Designing a minibinder against a DjlA domain protein

The target is a bacterial protein containing a co-chaperone DjlA N-terminal domain. Its site is mostly helical, with adjoining loops, and mixes nonpolar side chains with charged ones. The binder has 89 residues and faces the site mainly with its third and fourth helices. All structures and binding effects described here are computed, and none is measured.

Target sequence: MSTPELDALGSDLTESFYRGLDRDAIVEAIRNRRAEGGSASDAFVVIWGIEDPALVERLIELGLTTETVAALSLTPLVEVAWADGKVDPHEREAVLDAAAQYGLQKSDISYMLLEGRLSERPAPELQQTWRSYMAVLAQILDSETITNLRGDVMARARQVAETSGGILGLGNKISKSELAKLDELEQAFVAR

Starting binder: SSRRRPGETEEEYQARIRAYVLEFAEVLRGIAPEAVRRLVRAAESGARPFDLFLMMMEILIQNPAPPEVDERAIDVLDEFFQRFIKEAR

In silico complex, binder last:
């Protein structure tokens, strides 16, 4: 079941995020990954948004790259941030600051990818591709693994949304639109 | 979906992609020869531009080069990204 379909969807998902980069971000990403001093496998150990090392190892065994895992983990953050139809500069900064509180460093490629997607509204295909990708993963992974993936990814998206709302001083830290988006995204983890 | 120029055949489009990959390989002559060979073979097989971009990124990440070579290789990589991935023309 690996997965020309999985590879193609992963590439599409990852490409959607990379379109937010410029030359300076590409250079910085190369420099930062070189500064980590490690092999490609060391680079995979530092994956934001998924805390379970066994889950990370299984995703790598399926052939997911660090870039694909980043796009997988970041899509819910982006879609939730855009749930109200806009992201102004203050909200973008708050989301990035919130993500940083959960370990997303400015030197990480994931930070640059997230910043890019919060600066320009992604095409609808981002969510559509993410849902298709998750549906394929849900068919391939055993039920314990998909449950853990769902837990990690969705908990982090909720945490970032709540924390960014707190940074902005909002009475309701997560809006009704954001909650609806979180519920919609979580449906992707149900195998078809 | 292909980002071909108006009136460009699929073969002409693939040839443009291969030309950038070969320029990248030439800049890195003698550096990471196995990885560069795999990259060239991927381009010859019609690999997607984004997958080729990621391969070039990984080559540069894993194989620091003298600053002049590094900068030239990054310039080729960036132009490839702009033309085939970012939808810049």
């Amino acid at each position: 079941m690996s997965t020309p379909e999985l590879d193609a969807l992963g590439s599409d998902l990852t490409e959607s995020f990379y379109r937010g980069l410029d030359r300076d971000a590409i250079v910085e990403a190369i420099r930062n990954r070189r500064a980590e001093g490690g092999s490609a496998s060391d680079a995979f150990v530092v994956i934001w948004g998924i805390e379970d090392p066994a889950l990370v190892e299984r995703l790598i065994e399926l052939g997911l790259t660090t870039e694909t895992v980043a796009a997988l983990s970041l899509t819910p953050l982006v879609e939730v941030a855009w749930a109200d139809g806009k992201v102004d500069p203050h909200e973008r900064e708050a989301v990035l600051d919130a993500a940083a509180q959960y370990g997303l460093q400015k030197s990480d490629i994931s930070y640059m990818l997230l910043e890019g997607r919060l600066s320009e509204r992604p095409a609808p295909e981002l969510q559509q591709t993410w849902r298709s990708y998750m549906a394929v993963l849900a068919q391939i992974l055993d039920s314990e693994t998909i449950t853990n993936l769902r837990g990690d990814v969705m908990a982090r998206a909720r945490q970032v949304a709540e924390t960014s709302g707190g940074i902005l001083g909002l009475g309701n830290k997560i809006s009704k639109s954001e909650l609806a988006k979180l519920d919609e995204l979580e449906q992707a983890f149900v195998a078809r | 979906s292909s980002r071909r120029r108006p009136g460009e055949t699929e073969e002409e489009y693939q040839a443009r992609i291969r030309a950038y990959v070969l320029e990248f390989a030439e800049v890195l002559r003698g550096i990471a020869p196995e990885a560069v060979r795999r990259l060239v073979r991927a381009a010859e097989s019609g690999a997607r531009p984004f997958d080729l971009f990621l391969m070039m990124m990984e080559i540069l990440i894993q194989n620091p080069a003298p600053p002049e070579v590094d900068e030239r290789a990054i310039d080729v990589l960036d132009e490839f990204f702009q033309r085939f991935i970012k939808e810049a023309r």

The target's Y18, L21, I26 and I30 form a hydrophobic patch, bordered by R19, R23, R33 and R34 and by acidic residues such as E15 and E67. Every substitution is in the binder. Each mutant is compared with the baseline, the best design so far, which is initially the starting binder.

What do F50W and I61E do? The predicted ranking is essentially unchanged, and the baseline stays. In helix 3, F50 lies against target T14, E15 and Y18, whereas tryptophan keeps Y18 and hydrogen-bonds to E67. E61 leaves target I30 and forms a salt bridge with R33, while binder E58 loses its own. Gains and losses may cancel.

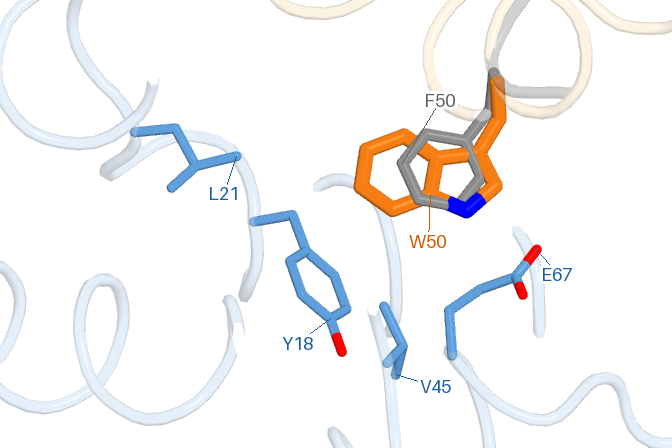
F50W near target Y18, L21, V45 and E67, with the old binder overlaid on the new pose, the old side chain gray, the new one orange and target residues blue. Only one of the repeated predictions is pictured each time, with dashes for its possible hydrogen bonds; some don't hold up in repeat predictions, and the text doesn't count them.

How do M57F and I85K fare? The mutant ranks far worse. In helix 3, F57 extends methionine's contact with target I30 to A29 and I109. In helix 4, K85 leaves target E15 and hydrogen-bonds to the backbone of R19 and L21. The binder moves, and its K86 loses a hydrogen bond to target L21, so the new contacts may come at the expense of the overall fit.

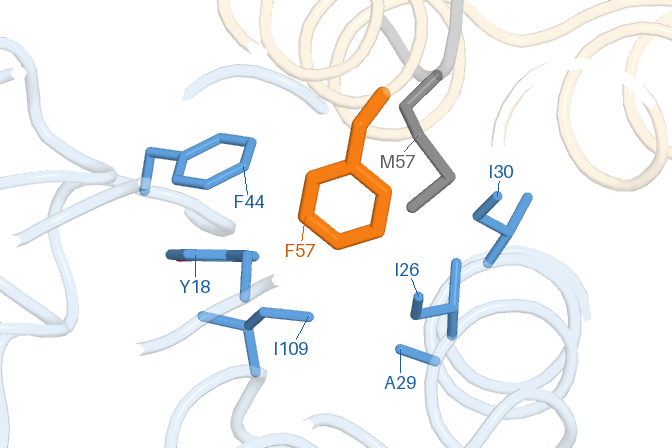
M57F with target Y18, I26, A29, I30, F44 and I109.

What about I61E with K86R? The predicted effect is strongly positive, and this mutant becomes the baseline. E61 lies along target I30 and R33, as isoleucine did. In the loop after helix 4, R86 keeps lysine's hydrogen bond to the target L21 backbone and adds a salt bridge to E120. Neighboring binder E87 gains a backbone hydrogen bond to target R19 and a salt bridge to R117. Arginine's long, branched tip may help secure this end, though its contribution is not isolated.

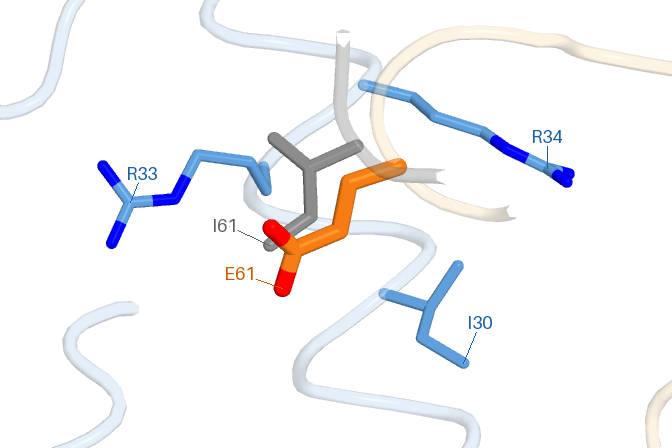
I61E beside target I30, R33 and R34.

What happens with L60V and D78Y? A much weaker binder is expected. In helix 3, V60 retains leucine's contact with target I30 and its backbone hydrogen bond to R34. In helix 4, Y78 spreads from target R23 to D22 and I26, but removes a negative charge beside that arginine. Binder E61 also slips off target I30. Either substitution could be responsible.

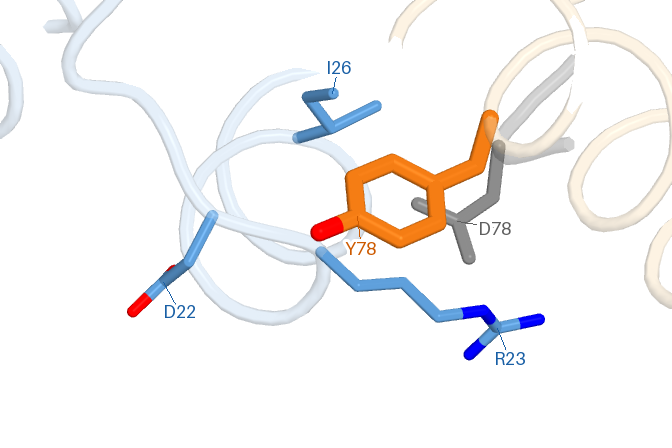
D78Y with target D22, R23 and I26.

And L60V with E61A? This pair ranks far below the baseline. V60 again keeps leucine's contacts, while A61 retains target R33 and gains a backbone hydrogen bond to R34 but no longer reaches I30. Shortening both side chains probably covers the hydrophobic patch less well.

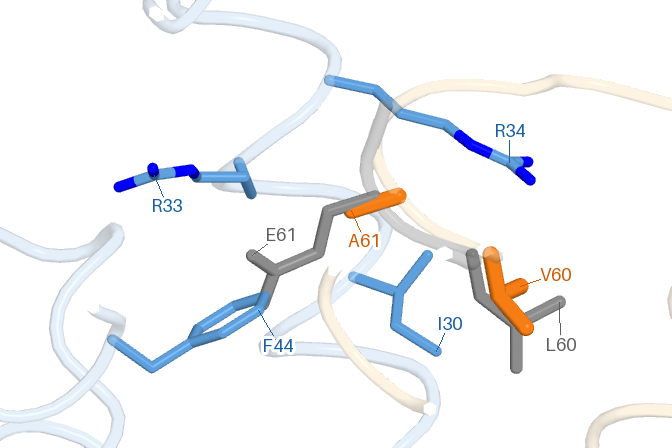
E61A and L60V near target I30, R33, R34 and F44, with the old binder overlaid on the new pose.

What follows from F50A and R86Q? The predicted effect is strongly negative, and the binder cannot be placed reliably. Alanine removes the ring that rested on target T14, E15 and Y18, and glutamine lacks the charge that paired with target E120. Both losses plausibly matter.

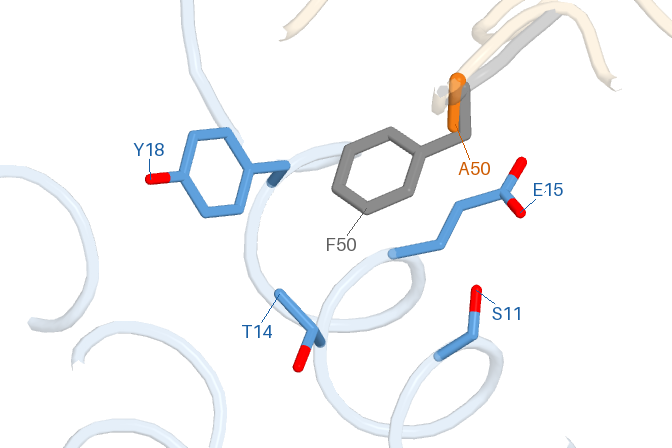
F50A with target S11, T14, E15 and Y18, the mutant overlaid on the earlier pose.

How do D70Y and E87Y compare? The mutant ranks worse. In helix 4, Y70 touches and hydrogen-bonds to target R34 in place of aspartate's salt bridge. Y87 has no consistent partner, giving up glutamate's links to target R19, R117 and A123. Acids appear to suit these arginine-lined edges better than tyrosines do.

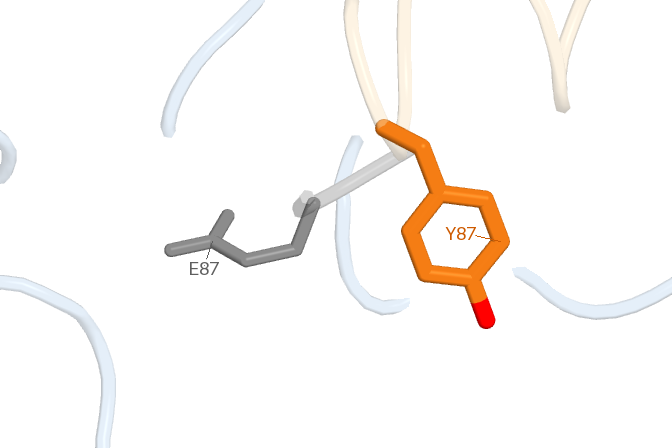
E87Y, with the old binder overlaid on the new pose and no target residue near enough to draw.

What do L77V and I85V bring? Predicted binding is much weaker. In helix 4, L77 only grazes target I26 and I30, and valine makes no lasting contact. V85 hydrogen-bonds through its backbone to target R19, which isoleucine brushed. These small changes hardly explain the drop, although valine is generally a poor helix former.

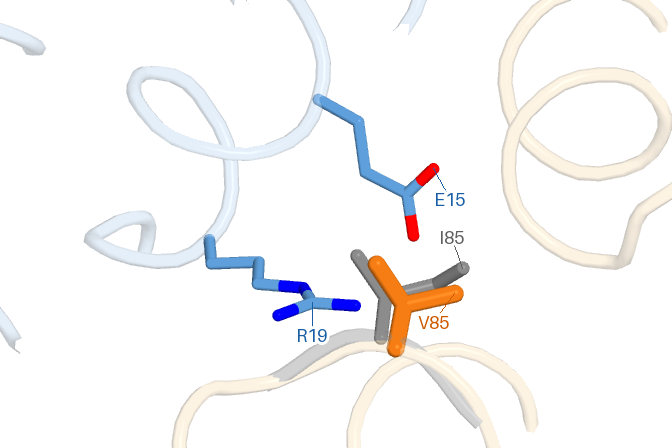
I85V beside target E15 and R19.

What about E71T and I85G? The ranking falls sharply, with no dependable binding arrangement. Threonine cannot make E71's salt bridge from helix 4 to target R23. Glycine removes the side chain near target E15 and R19 and may loosen the helix end.

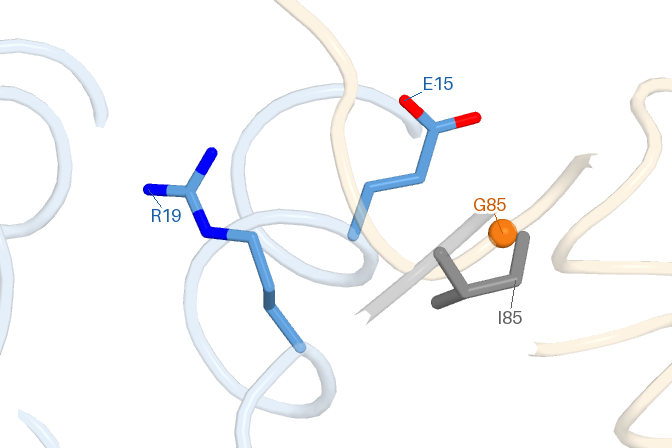
I85G beside target E15 and R19.

How do F84Y and R86Y fare? The predicted effect is heavily negative, and the binder's placement is uncertain. F84, in helix 4, had no regular contact with the target, whereas R86 engaged target L21 and E120. Losing that salt bridge is a plausible cause, but the added hydroxyl at 84 could also contribute.

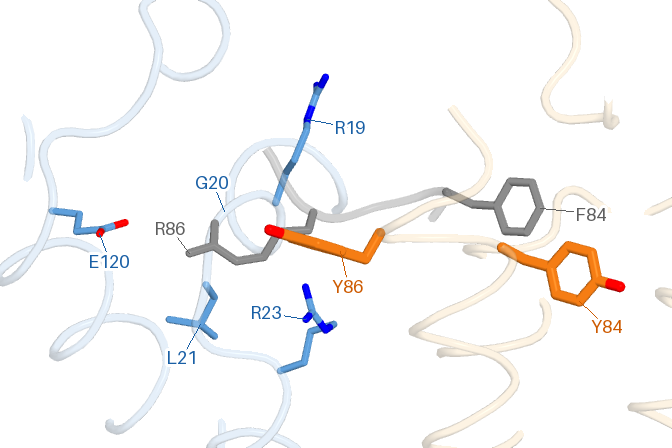
R86Y and F84Y with target R19, G20, L21, R23 and E120.

What happens with D51S and E61D? This mutant is expected to bind much more weakly. In helix 3, S51 loses aspartate's faint contact with target S11. D61 forms a salt bridge with target R33 but leaves I30. The binder repositions, pulling its F53 off target I26 and its L60 off I30. The salt bridge seems not to make up for the lost nonpolar contact.

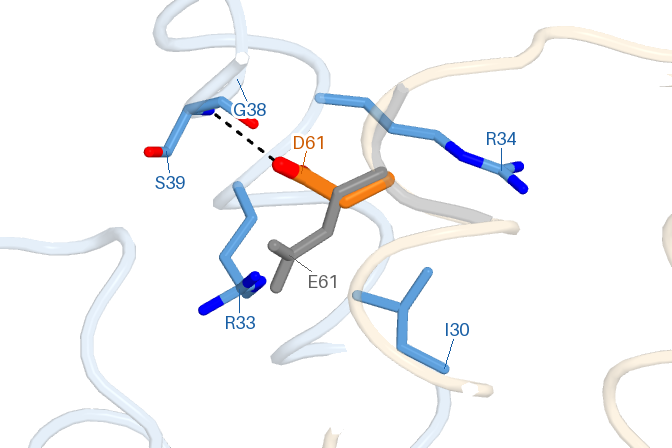
E61D near target I30, R33, R34, G38 and S39, with the old binder overlaid on the new pose.

And D78Y with R86E? The pair ranks far worse. Y78 again extends from target R23 to D22 and I26. E86 trades target L21 and E120 for R19 and the G20 backbone, while binder E87 loses its bonds to target R19 and R117. The reversed charge probably disfavors the loop's position beside E120.

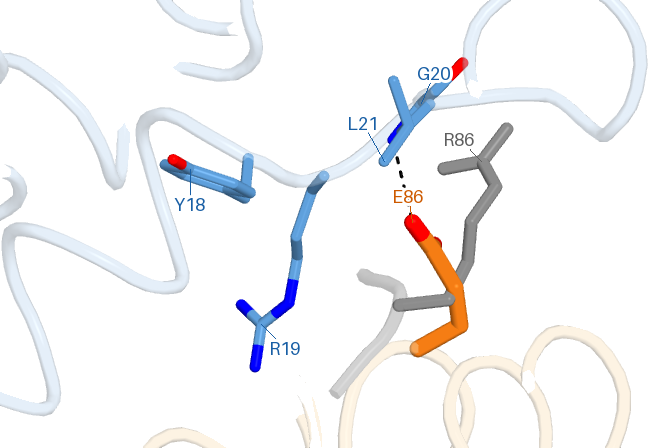
R86E near target Y18, R19, G20 and L21, with the old binder overlaid on the new pose.

What do M57F and R86L do? The predicted effect is large and negative. F57 adds target I26, A29 and I109 to methionine's I30, while L86 abandons target L21 and E120 for R19. The binder sits differently, and its R48 loses a salt bridge to target D12. Wider contact at 57 does not rescue this pair.

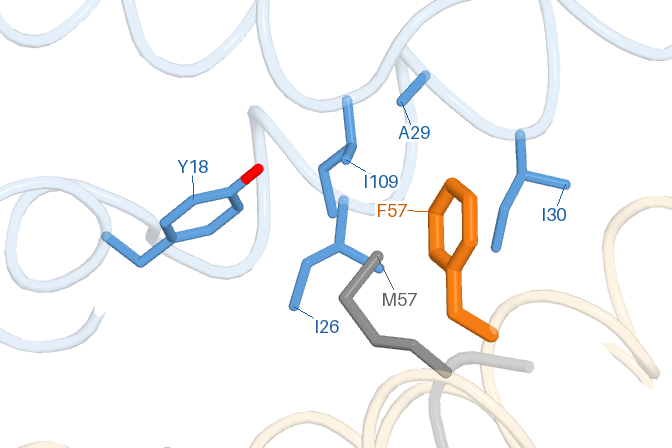
M57F with target Y18, I26, A29, I30 and I109.

How about D51V and I85Y? A far weaker binder is predicted. V51 loses the light touch on target S11. Y85, where isoleucine skimmed target E15 and R19, leans on Y18 and makes a backbone hydrogen bond to R19. Binder R48 and F50 move from target D12 and T14 toward E67, suggesting that the pair does not fit the existing arrangement.

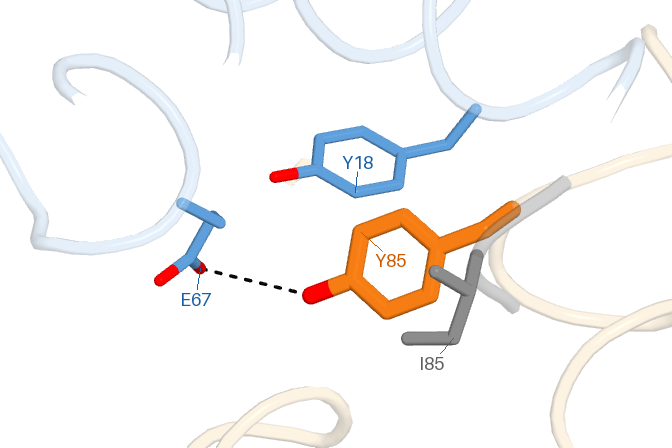
I85Y with target Y18 and E67, the old binder overlaid on the new pose.

What comes of L54R and M57W? The mutant ranks better and becomes the baseline. In helix 3, R54 keeps leucine's contact with target Y18, adding a hydrogen bond to it and a salt bridge to E67. Where methionine met only target I30, W57 spans Y18, L21, I26, A29, I30 and I109. The broad indole seems to fill the hydrophobic patch while arginine serves its polar rim, though neither is tested alone.

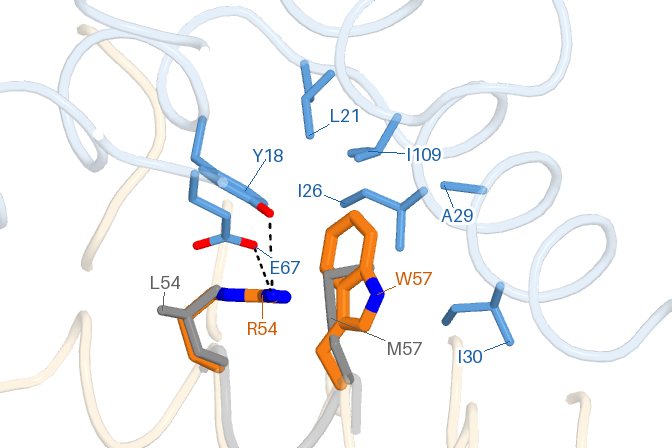
M57W and L54R with target Y18, L21, I26, A29, I30, E67 and I109.

What about W57F and L60W? The predicted effect is strongly negative. F57 gives up most of tryptophan's reach, touching target I30 and F44. W60 rests on target I30 and R34 without leucine's backbone hydrogen bond, and binder R54 loses target Y18. Bulk at 60 apparently cannot stand in for the larger ring at 57.

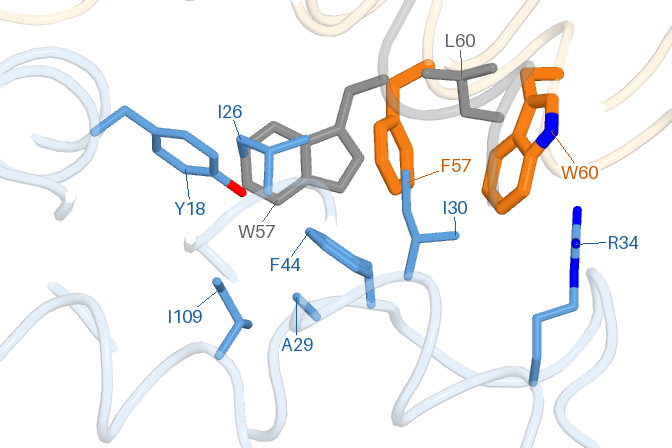
W57F and L60W with target Y18, I26, A29, I30, R34, F44 and I109.

How do W57R and Q82K fare? They rank far worse. R57 keeps target I30, hydrogen-bonds to Y18 and pairs with E67, but leaves the rest of the patch, and binder R54 loses target Y18. Position 82, in helix 4, has no stable target contact either way, so the lost indole is the likelier cause.

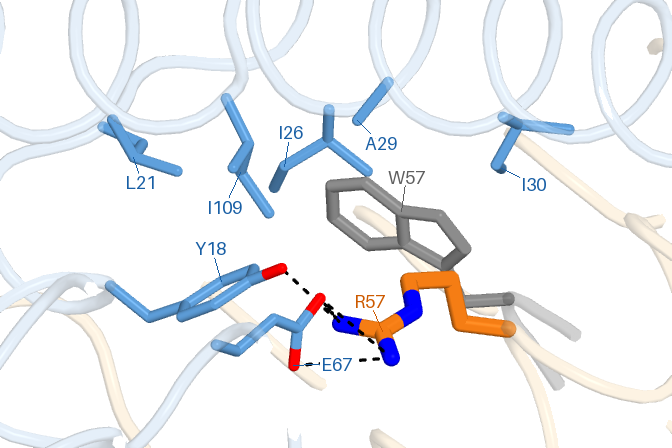
W57R with target Y18, L21, I26, A29, I30, E67 and I109.

What do F50K and F81V do? Predicted binding is far weaker, and no trustworthy complex emerges. F50 covered target T14, E15 and Y18, and F81, in helix 4, covered target Y18, R19, L21 and I26. A flexible, charged lysine and a small valine probably cannot replace the rings around Y18.

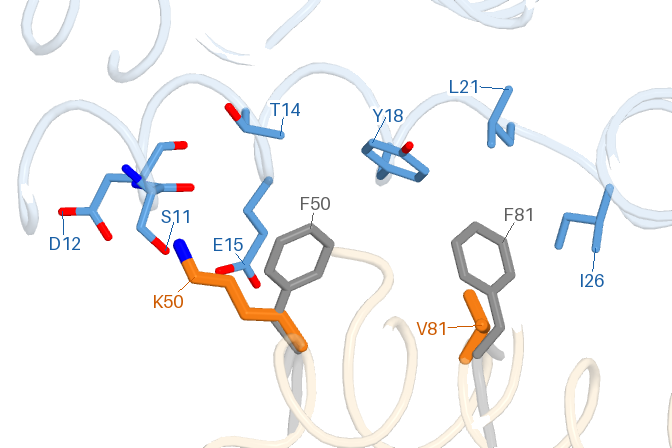
F50K and F81V with target S11, D12, T14, E15, Y18, L21 and I26, the mutant overlaid on the earlier pose.

The best design carries L54R, M57W, I61E and K86R. It ranks far above the start, and its interface is predicted with confidence.

Final binder: SSRRRPGETEEEYQARIRAYVLEFAEVLRGIAPEAVRRLVRAAESGARPFDLFRMMWEILEQNPAPPEVDERAIDVLDEFFQRFIREAR

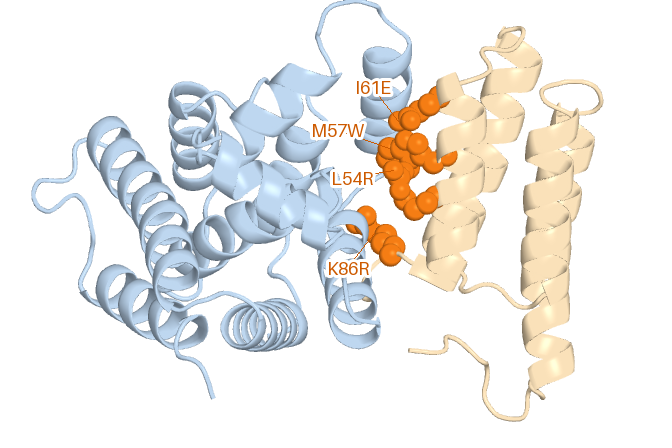
The final complex, with the target pale blue, the binder pale orange and side chains that differ from the start as orange spheres.

The predictions favor a hydrophobic center with a charge-matched rim, although paired substitutions leave each position's share uncertain. Binder F50, W57 and F81 supply rings around target Y18, with W57 reaching across to I30 and I109. Binder L60 and the long side chain of E61 also cover target I30. At the rim, the favored design sets arginines at 48, 54 and 86 against target D12 and E15, E67, and E120, respectively. Its acids at 70, 71, 75 and 87 meet target R34, R23 and R117.

The predictions argue against shrinking the central rings, shortening 60 or 61, putting charge at 57, or replacing rim acids with tyrosine. Every mutant that replaces I85 or R86 ranks far worse, so both are best kept, and extra contacts that move the binder from its seat bring no predicted benefit here.